# An antibody Fv modelled against L-rhamnose mutarotase

The target was L-rhamnose mutarotase from Bacteroidota, an enzyme that interconverts the anomers of rhamnose.

Target sequence: MKRFCLTLDLKNDPELIKTYEHYHSRQAIWPEVIEGIKACGIYSMDIYRADTRLAMILEAQDDFELDAGFAKMSELPRQKEWAALMNRFQQKPPFAKPGEHWVPMQQIFELYGE

Starting heavy (HC) and light (LC) variable domains: VH: QVQLVQSGAEVKKPGSSVKVSCKASGGTFRNYSISWVRQAPGQGLEWMGWIIVRYGKTNYAQKFQGRVIITADESSNTAYMELNSLKSEDTAVYYCAKGMRLYSKYVTTTSHAIFYIWGQGTMVTVSS VL: DIVLTQTPLSLPVSLGDQASISCRSSQSLLKSDGENELHWYLQKPGQSPKLLIYKASNRASGVPDRFSGSGSGTDFTLKISRVEAEDLGVYFCSQYVYKQPPTFGAGTKLELK

Predicted complex (target, then binder):
């Protein structure tokens, strides 16, 4: 099992932020987004927001790789349409490398680490 | 320090069932994967299955599919292995083992089949 | 299933000897990340197995530096530079490739001549 933490920004517009959160609600989330996440072997995906900063904690099966896994997901039904919609709200963090969108983060502490 | 302590030895008749416990201490149990590995007298090691505790997800060796049930109870930090329809060839020492937690720059991995911490073993004898 | 073949099955030694144990896999254990999913355990008489080496060459915590692992793909070696009495027992290699069951080698018994 693999755990990742990723970060991304939202555009600094209160109405866009509200709309982004609406699309992630139980009422508005597309079924194809849920199905696509599960089909890629993702066991859990939690997204948190503070102001314009997002944090995602993702846990997945043993063979999951970030780039290959998200590339596989993008080929599933409606995923490209969802990505285009999300692009209206999202922006790269200032430290993102060219070509990065969700930026992976390093774990620096674990209370009962090995 | 993480420790795994197993239940005591058992003697069983053919056709019965056994349930072995594995109590964990010294860490965050819900982050564990617990495997069950057996060793018949004078023989090598045989993997039976695992559980990913947080999600209750199991993976069983094909040989034991339908006979083995692996569970975990987070309230007691205890994993269990139940083996049904016992035969004499099930006579073995049964070990629980915790997967190894590995850290790289951008990923934390629980490697289910790097058996880092082992229980003391539980002898199960199946005789008619 | 992936078969691991250990040689020799029995290795008689004198204390202070160098020892070398082979594990060969029926399929490559090299992952796309450059890591090999081949691990080594020692089971001392009357004890549970203990992890020695993980991912072909990494010593587990508390394992003396006289133990070293090497190899890639299908051919792997465990070496002990100077055998001590506490090193006697049965050595197992193991593997896990995603979507295949974990398997063990048959073991190599390291014993005094």
């Amino acid at each position: 099992m693999k755990r990742f933490c990723l970060t991304l920004d939202l555009k600094n517009d209160p109405e866009l932020i509200k709309t982004y959160e609406h699309y992630h609600s139980r009422q508005a989330i597309w079924p194809e987004v849920i199905e696509g996440i599960k089909a890629c072997g993702i066991y859990s995906m939690d997204i948190y927001r503070a102001d314009t900063r997002l944090a995602m904690i993702l846990e997945a099966q043993d063979d999951f790789e970030l780039d290959a896994g998200f590339a596989k997901m993008s080929e599933l039904p409606r995923q490209k349409e969802w990505a285009a919609l999300m692009n209206r709200f999202q922006q790269k963090p200032p430290f993102a490398k060219p070509g990065e969108h969700w930026v992976p983060m390093q774990q620096i502490f674990e209370l009962y680490g090995e | 320090q993480v420790q795994l302590v197993q239940s005591g030895a058992e003697v069983k008749k053919p056709g019965s069932s056994v349930k072995v416990s594995c109590k964990a201490s010294g860490g965050t149990f819900r982050n564990y994967s617990i495997s069950w590995v057996r060793q018949a007298p004078g023989q090598g090691l045989e993997w039976m299955g695992w559980i990913i505790v947080r999600y209750g997800k199991t993976n069983y060796a094909q040989k034991f599919q339908g006979r083995v049930i692996i569970t975990a109870d987070e309230s007691s930090n205890t994993a269990y292995m139940e083996l049904n329809s016992l035969k004499s060839e099930d006579t073995a020492v049964y070990y629980c083992a915790k997967g190894m937690r590995l850290y790289s720059k951008y990923v934390t991995t629980t490697s289910h089949a790097i058996f880092y911490i082992w229980g003391q073993g539980t002898m199960v004898t199946v005789s008619s | 299933d992936i078969v691991l073949t250990q040689t020799p099955l029995s290795l008689p030694v004198s204390l202070g000897d160098q020892a070398s144990i082979s594990c060969r896999s029926s399929q490559s254990l090299l992952k796309s990340d450059g890591e090999n999913e081949l691990h080594w355990y020692l089971q001392k008489p009357g004890q549970s197995p203990k992890l020695l080496i993980y991912k072909a060459s990494n010593r587990a915590s508390g394992v003396p530096d006289r133990f070293s692992g090497s190899g890639s793909g299908t051919d792997f070696t465990l070496k002990i530079s100077r055998v001590e009495a506490e090193d006697l027992g049965v050595y197992f290699c193991s593997q896990y490739v995603y979507k295949q069951p974990p398997t063990f080698g048959a073991g190599t018994k390291l014993e005094l001549k």

The site comprised strand residues Met1 to Phe4, Tyr43, Ser44 and Glu59, with loops around Asp62 and between Pro104 and Glu114. Antibody residues carry HC or LC throughout, unprefixed residues belong to the target, and numbering is sequential along each chain. All structures and outcomes were computed, and none was measured. Each trial modified the parent sequence, the best design up to that point.

## Trial 1: HC p.Ile52Leu and p.Tyr103Arg

HC Ile52, in CDR-H2, grazed Met1 and Tyr43. HC Tyr103, in CDR-H3, packed against and hydrogen-bonded to Glu110 and Glu114. Following these mutations, the binder was predicted to bind more tightly, and it became the parent sequence.

HC Leu52 packed against Met1 and Tyr43, while HC Arg103 lay on Gln107. HC Lys105 and HC Tyr106 gained contact with Gln106, although HC Tyr55 and HC His112 stopped packing on Met1. Leucine, branching farther from the backbone, may have fitted this hydrophobic patch better, but neither mutation was tested alone.

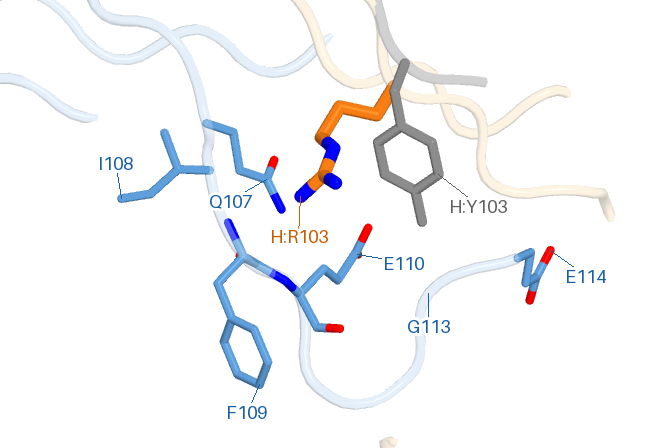
HC p.Tyr103Arg near Gln107, Glu110 and Glu114, with the old side chain gray, the new one orange and target residues blue. In every panel, a dashed line is a polar contact in that particular model; some don't hold up in repeat predictions, and the text doesn't count them.

## Trial 2: HC p.Thr28Asn and LC p.Gln100Arg

HC Thr28, in CDR-H1, brushed Tyr112, and LC Gln100, in CDR-L3, had no consistent partner. The pair was predicted to be roughly affinity-neutral and was not retained.

HC Asn28 packed against Tyr112, while LC Arg100 found no partner either. Extra contact at this edge apparently added little.

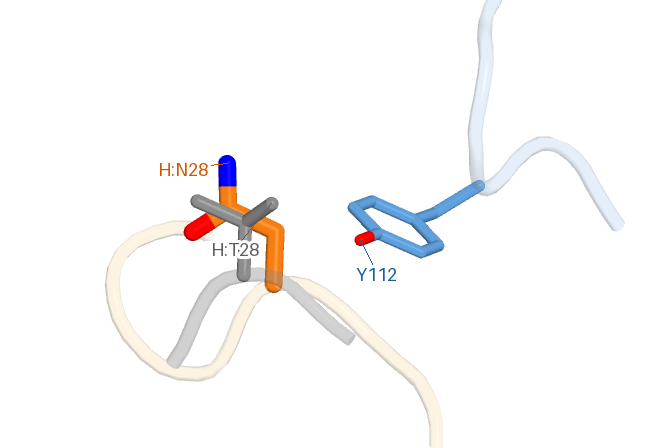
HC p.Thr28Asn beside Tyr112.

## Trial 3: HC p.Met100Gln and p.Arg101Asn

HC Met100 only skimmed Glu114. HC Arg101 formed a salt bridge with Glu110 and a backbone hydrogen bond to Glu114, but lay near the like-charged Arg3. The modelled complex showed severely impaired binding, and the parent sequence stood.

The variant could not be placed reliably, so its contacts offered no explanation. Two neutral polar replacements may have unsettled CDR-H3.

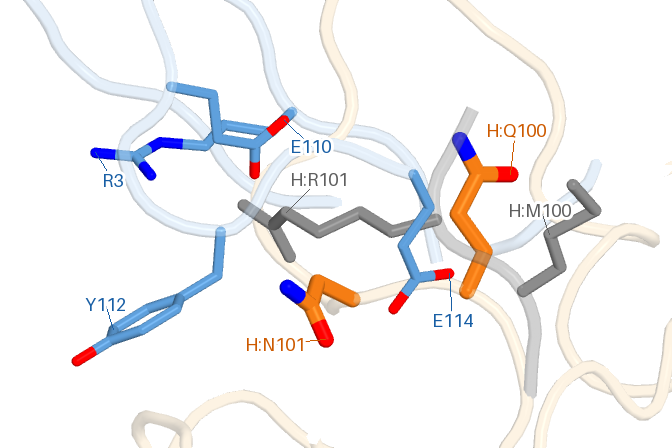
HC p.Arg101Asn and p.Met100Gln overlaid on the parent's pose, with Arg3, Glu110 and Glu114.

## Trial 4: HC p.Gly27Ile and p.Gly99Val

HC Gly27 lightly touched Tyr112, as HC Gly99 did Glu114. When both were replaced, predicted binding declined sharply, and the variant was discarded.

HC Ile27 still only grazed Tyr112, and HC Val99 had no stable contact. These small differences hardly explained the loss. A branched side chain at the base of CDR-H3 may have distorted the loop.

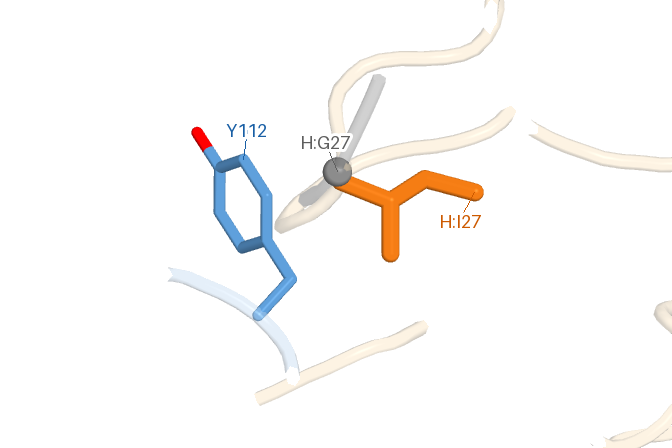
HC p.Gly27Ile beside Tyr112.

## Trial 5: HC p.Gly99Leu, p.Arg103Lys, p.Val107Ile and p.Tyr116His

HC Gly99 brushed Glu114, and HC Tyr116 packed against it. HC Arg103 rested on Gln107, and HC Val107 on Lys2 and Phe4. In the prediction, this binder greatly underperformed the parent sequence, which was kept.

HC Lys103 formed a salt bridge with Glu110, HC His116 hydrogen-bonded to Glu114, and HC Leu99 and HC Ile107 kept their predecessors' contacts. HC Arg54 now lay near Arg3. That repulsion, or crowding again at HC position 99, may have outweighed the new bonds.

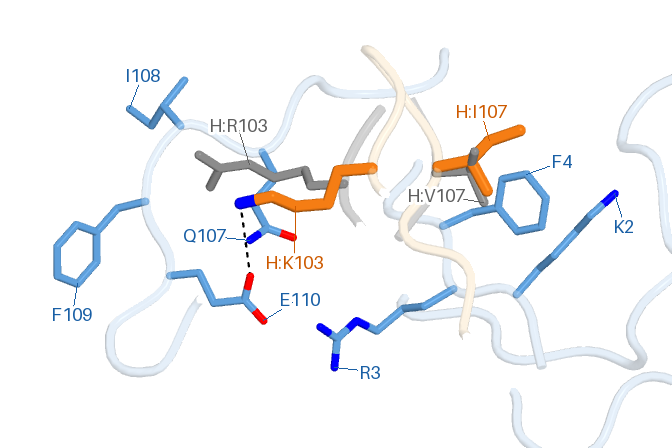
HC p.Val107Ile and p.Arg103Lys with Lys2, Phe4, Gln107 and Glu110.

## Trial 6: HC p.Asn31Arg, p.Arg54Lys and p.Arg101Ile; LC p.Leu30Val

HC Asn31 and LC Leu30 had no regular partners. HC Arg54 paired with Glu59, while HC Arg101 engaged Glu110 and Glu114 close to Arg3. Tighter binding was computed for the combination, which became the parent sequence.

HC Ile101 kept the backbone bond to Glu114 and packed against it, while HC Arg103 took over the Glu110 salt bridge. HC Lys54 still paired with Glu59, and LC Val30 stayed uninvolved. Relieving repulsion at HC position 101 while keeping Glu110 paired plausibly helped, although HC Arg31 brought another positive charge near Arg3.

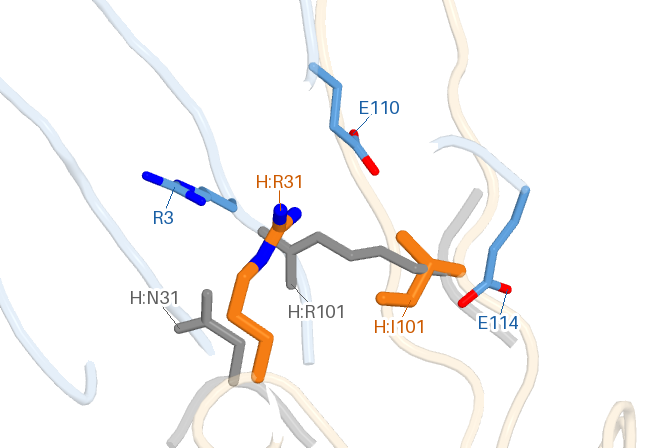
HC p.Arg101Ile and p.Asn31Arg with Arg3, Glu110 and Glu114.

## Trial 7: HC p.Arg103Ile, p.Tyr106Trp, p.Val107Ile and p.Tyr116Asp

HC Arg103 paired with Glu110, and HC Tyr106 covered Pro104, Met105 and Gln106. HC Val107 sat on Lys2 and Phe4, and HC Tyr116 on Glu114. The resulting binder was expected to bind far less tightly and was dropped.

HC Trp106 and HC Ile107 preserved the packing. HC Ile103 touched Gln107 and Glu110 without a polar bond, while HC Asp116 disengaged and HC Ile101 lost its backbone bond to Glu114. A hydrocarbon beside one glutamate and an acid near the other probably suited this segment poorly.

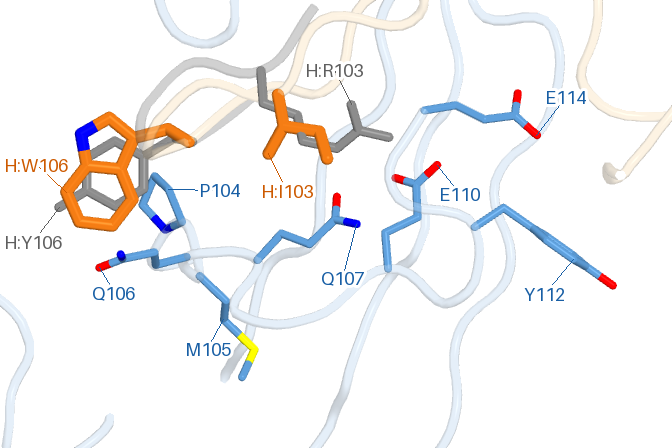
HC p.Tyr106Trp and p.Arg103Ile with Pro104 to Gln107 and Glu110.

## Trial 8: HC p.Gly27Ala, p.Arg31Tyr, p.Lys98Gln and p.Thr110Arg

HC Gly27 grazed Tyr112, and HC Arg31 lay near Arg3. HC Lys98 formed a salt bridge with Glu114, and HC Thr110 bonded backbone to backbone with Met1. The set was predicted to be strongly affinity-reducing and was not adopted.

HC Ala27 packed on Tyr112, and HC Tyr31 brushed Met1. HC Arg110 kept the backbone bond and paired with Glu110, but approached Arg3. Glu114 lost both its salt bridge and its bond to HC Ile101, a likely cost, and packing by HC Leu52 on Met1 and HC Tyr55 on Glu59 also lapsed.

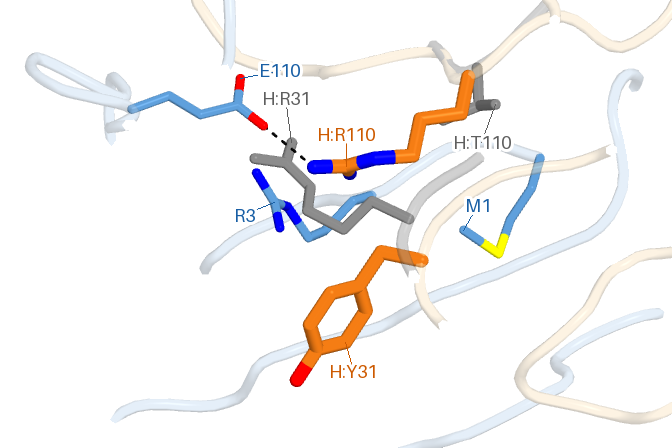
HC p.Thr110Arg and p.Arg31Tyr with Met1, Arg3 and Glu110.

## Trial 9: HC p.Gly27Lys, p.Arg31Pro, p.Tyr55Phe and p.Thr108Ile

HC Gly27 and HC Arg31 bordered Tyr112 and Arg3, respectively. HC Tyr55 packed against Tyr43, Ser44 and Glu59, hydrogen-bonding to the latter two. HC Thr108 bonded to the Arg3 backbone. The modelled complex showed markedly impaired binding, leaving the parent sequence in place.

HC Lys27 packed on Tyr112, HC Pro31 had no partner, and HC Ile108 kept its backbone bond while packing on Arg3 and Gln107. HC Phe55 retained the ring contacts but lost the hydrogen bonds, suggesting that the hydroxyl mattered.

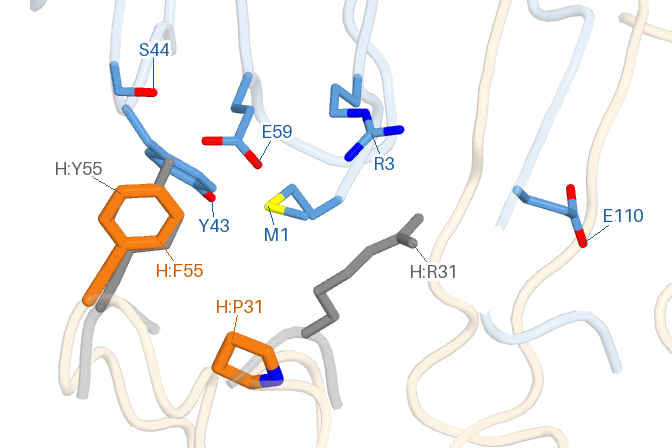
HC p.Tyr55Phe and p.Arg31Pro with Arg3, Tyr43, Ser44 and Glu59.

## Trial 10: HC p.Arg31Tyr and LC p.Tyr96Lys

HC Arg31 neighboured Arg3, and LC Tyr96, in CDR-L3, hydrogen-bonded to Asp62. When these mutations were introduced, predicted binding declined, so neither was kept.

Neither new residue held a contact. LC Tyr98 gained a hydrogen bond to Asp63 but stopped packing on Asp62. Despite its complementary charge, lysine apparently could not replace a well-placed tyrosine.

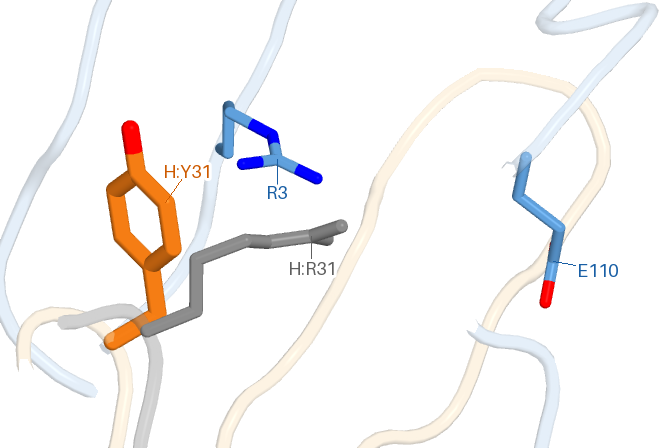
HC p.Arg31Tyr with Arg3 and Glu110.

## Trial 11: HC p.Tyr55Val and p.Thr108Asn

HC Tyr55 engaged Tyr43, Ser44 and Glu59, while HC Thr108 paired with the Arg3 backbone. This binder was predicted to fall far short of the parent sequence and was set aside.

HC Asn108 kept the backbone bond, packed on Arg3 and hydrogen-bonded to Gln107. HC Val55 reached only Tyr43. The lost bonds to Ser44 and Glu59 were again the likelier cause, though HC position 108 had changed both times.

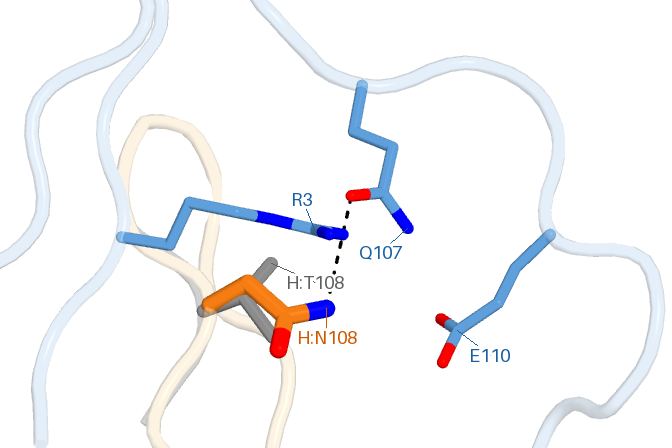
HC p.Thr108Asn with Arg3, Gln107 and Glu110.

## Trial 12: HC p.Gly27Leu and p.Arg103Gln

HC Gly27 skimmed Tyr112, and HC Arg103 formed a salt bridge with Glu110. Essentially unaltered binding was computed, and the parent sequence remained.

HC Leu27 and HC Thr28 packed on Tyr112, while HC Gln103 hydrogen-bonded to Gln107 and Glu110. A neutral donor could apparently stand in for the charge. Tolerance of leucine also argued against blaming earlier losses simply on bulk at HC position 27.

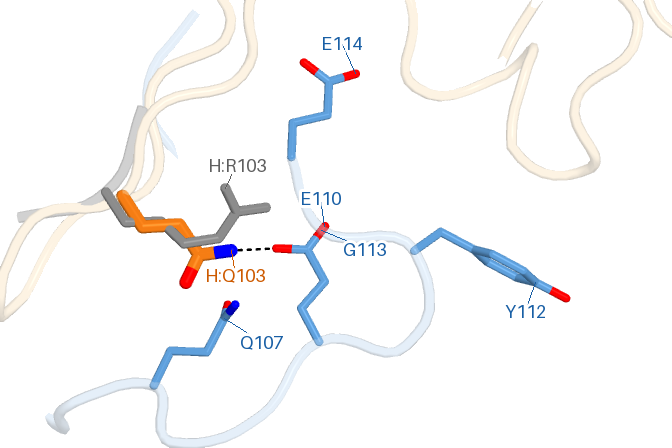
HC p.Arg103Gln with Gln107 and Glu110.

## Trial 13: HC p.Arg103Tyr and p.Tyr106Thr

HC Arg103 paired with Glu110, and HC Tyr106 spanned Pro104 to Gln106. Following these mutations, the binder was predicted to bind less tightly and was not carried forward.

HC Tyr103 packed on Gln107 and Glu110 without a polar bond, and the shorter HC Thr106 no longer reached Gln106. Either loss could have contributed.

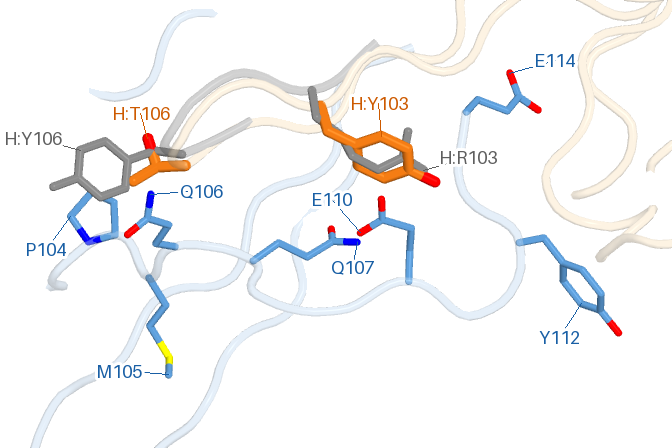
HC p.Tyr106Thr and p.Arg103Tyr with Pro104 to Gln107 and Glu110.

## Trial 14: HC p.Leu52Ile and p.Ile101Thr

HC Leu52 packed on Met1 and Tyr43, while HC Ile101 packed on Glu114 and bonded to it through the backbone. The pair was predicted to be affinity-reducing and was discarded.

HC Ile52 lost Tyr43, and HC Thr101 kept only the backbone bond. HC Tyr55 and HC His112 regained contact with Met1, apparently too little to offset the lost packing.

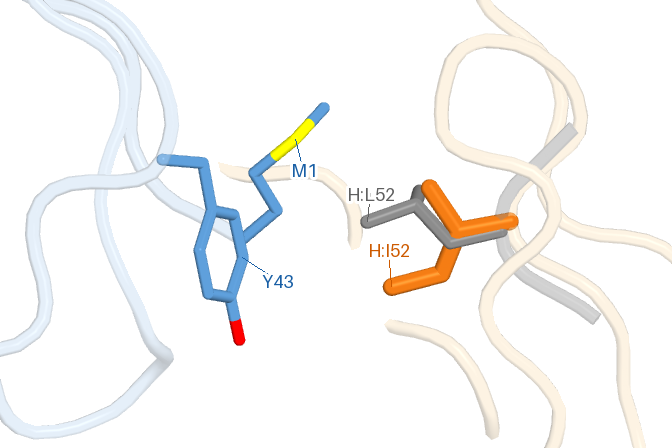
HC p.Leu52Ile with Met1 and Tyr43.

## The resulting design

The best design came from trial 6 and carried HC p.Asn31Arg, p.Ile52Leu, p.Arg54Lys, p.Arg101Ile and p.Tyr103Arg, with LC p.Leu30Val. It was predicted to bind far better than the starting antibody, with moderate confidence in the modelled interface.

Final sequence: VH: QVQLVQSGAEVKKPGSSVKVSCKASGGTFRRYSISWVRQAPGQGLEWMGWILVKYGKTNYAQKFQGRVIITADESSNTAYMELNSLKSEDTAVYYCAKGMILRSKYVTTTSHAIFYIWGQGTMVTVSS VL: DIVLTQTPLSLPVSLGDQASISCRSSQSLVKSDGENELHWYLQKPGQSPKLLIYKASNRASGVPDRFSGSGSGTDFTLKISRVEAEDLGVYFCSQYVYKQPPTFGAGTKLELK

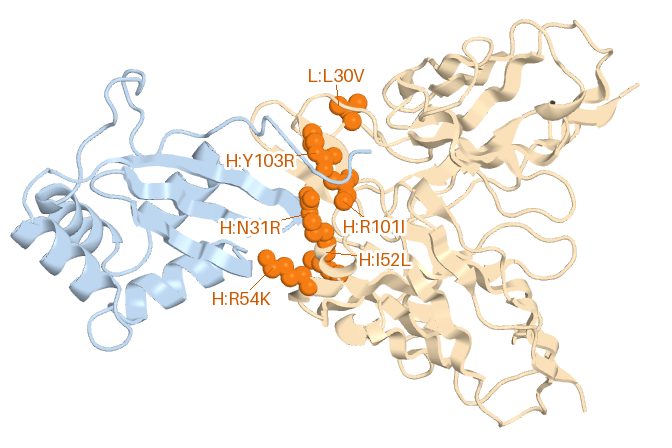
The whole final complex, with the target pale blue, the binder pale orange and side chains differing from the start as orange spheres.

## What the predictions favored

Because mutations came in groups, preferences at single positions remained inferences. The predictions favored a CDR-H3 that paired with the Met1 and Arg3 backbone through HC Thr110 and HC Thr108, with HC Val107 on Lys2 and Phe4 and aromatic HC Tyr106 across Pro104 to Gln106. Glu110 suited a flexible polar partner at HC position 103, arginine or glutamine. Glu114 suited a positive charge at HC Lys98 and packing from HC Ile101 and HC Tyr116.

In CDR-H2, the models favored HC Leu52 against Met1 and Tyr43, a positive HC position 54 for Glu59, and the HC Tyr55 hydroxyl for Ser44 and Glu59. LC Tyr96 and LC Tyr98 covered the Asp62 loop.

Changes to avoid, by the same predictions, included enlarging HC Gly99, placing small polar residues at HC position 101, and giving up the tyrosine hydrogen bonds or the Glu114 salt bridge. Every replacement of HC Arg31 also accompanied a loss, despite its proximity to Arg3, and extra packing on Tyr112 brought no evident gain.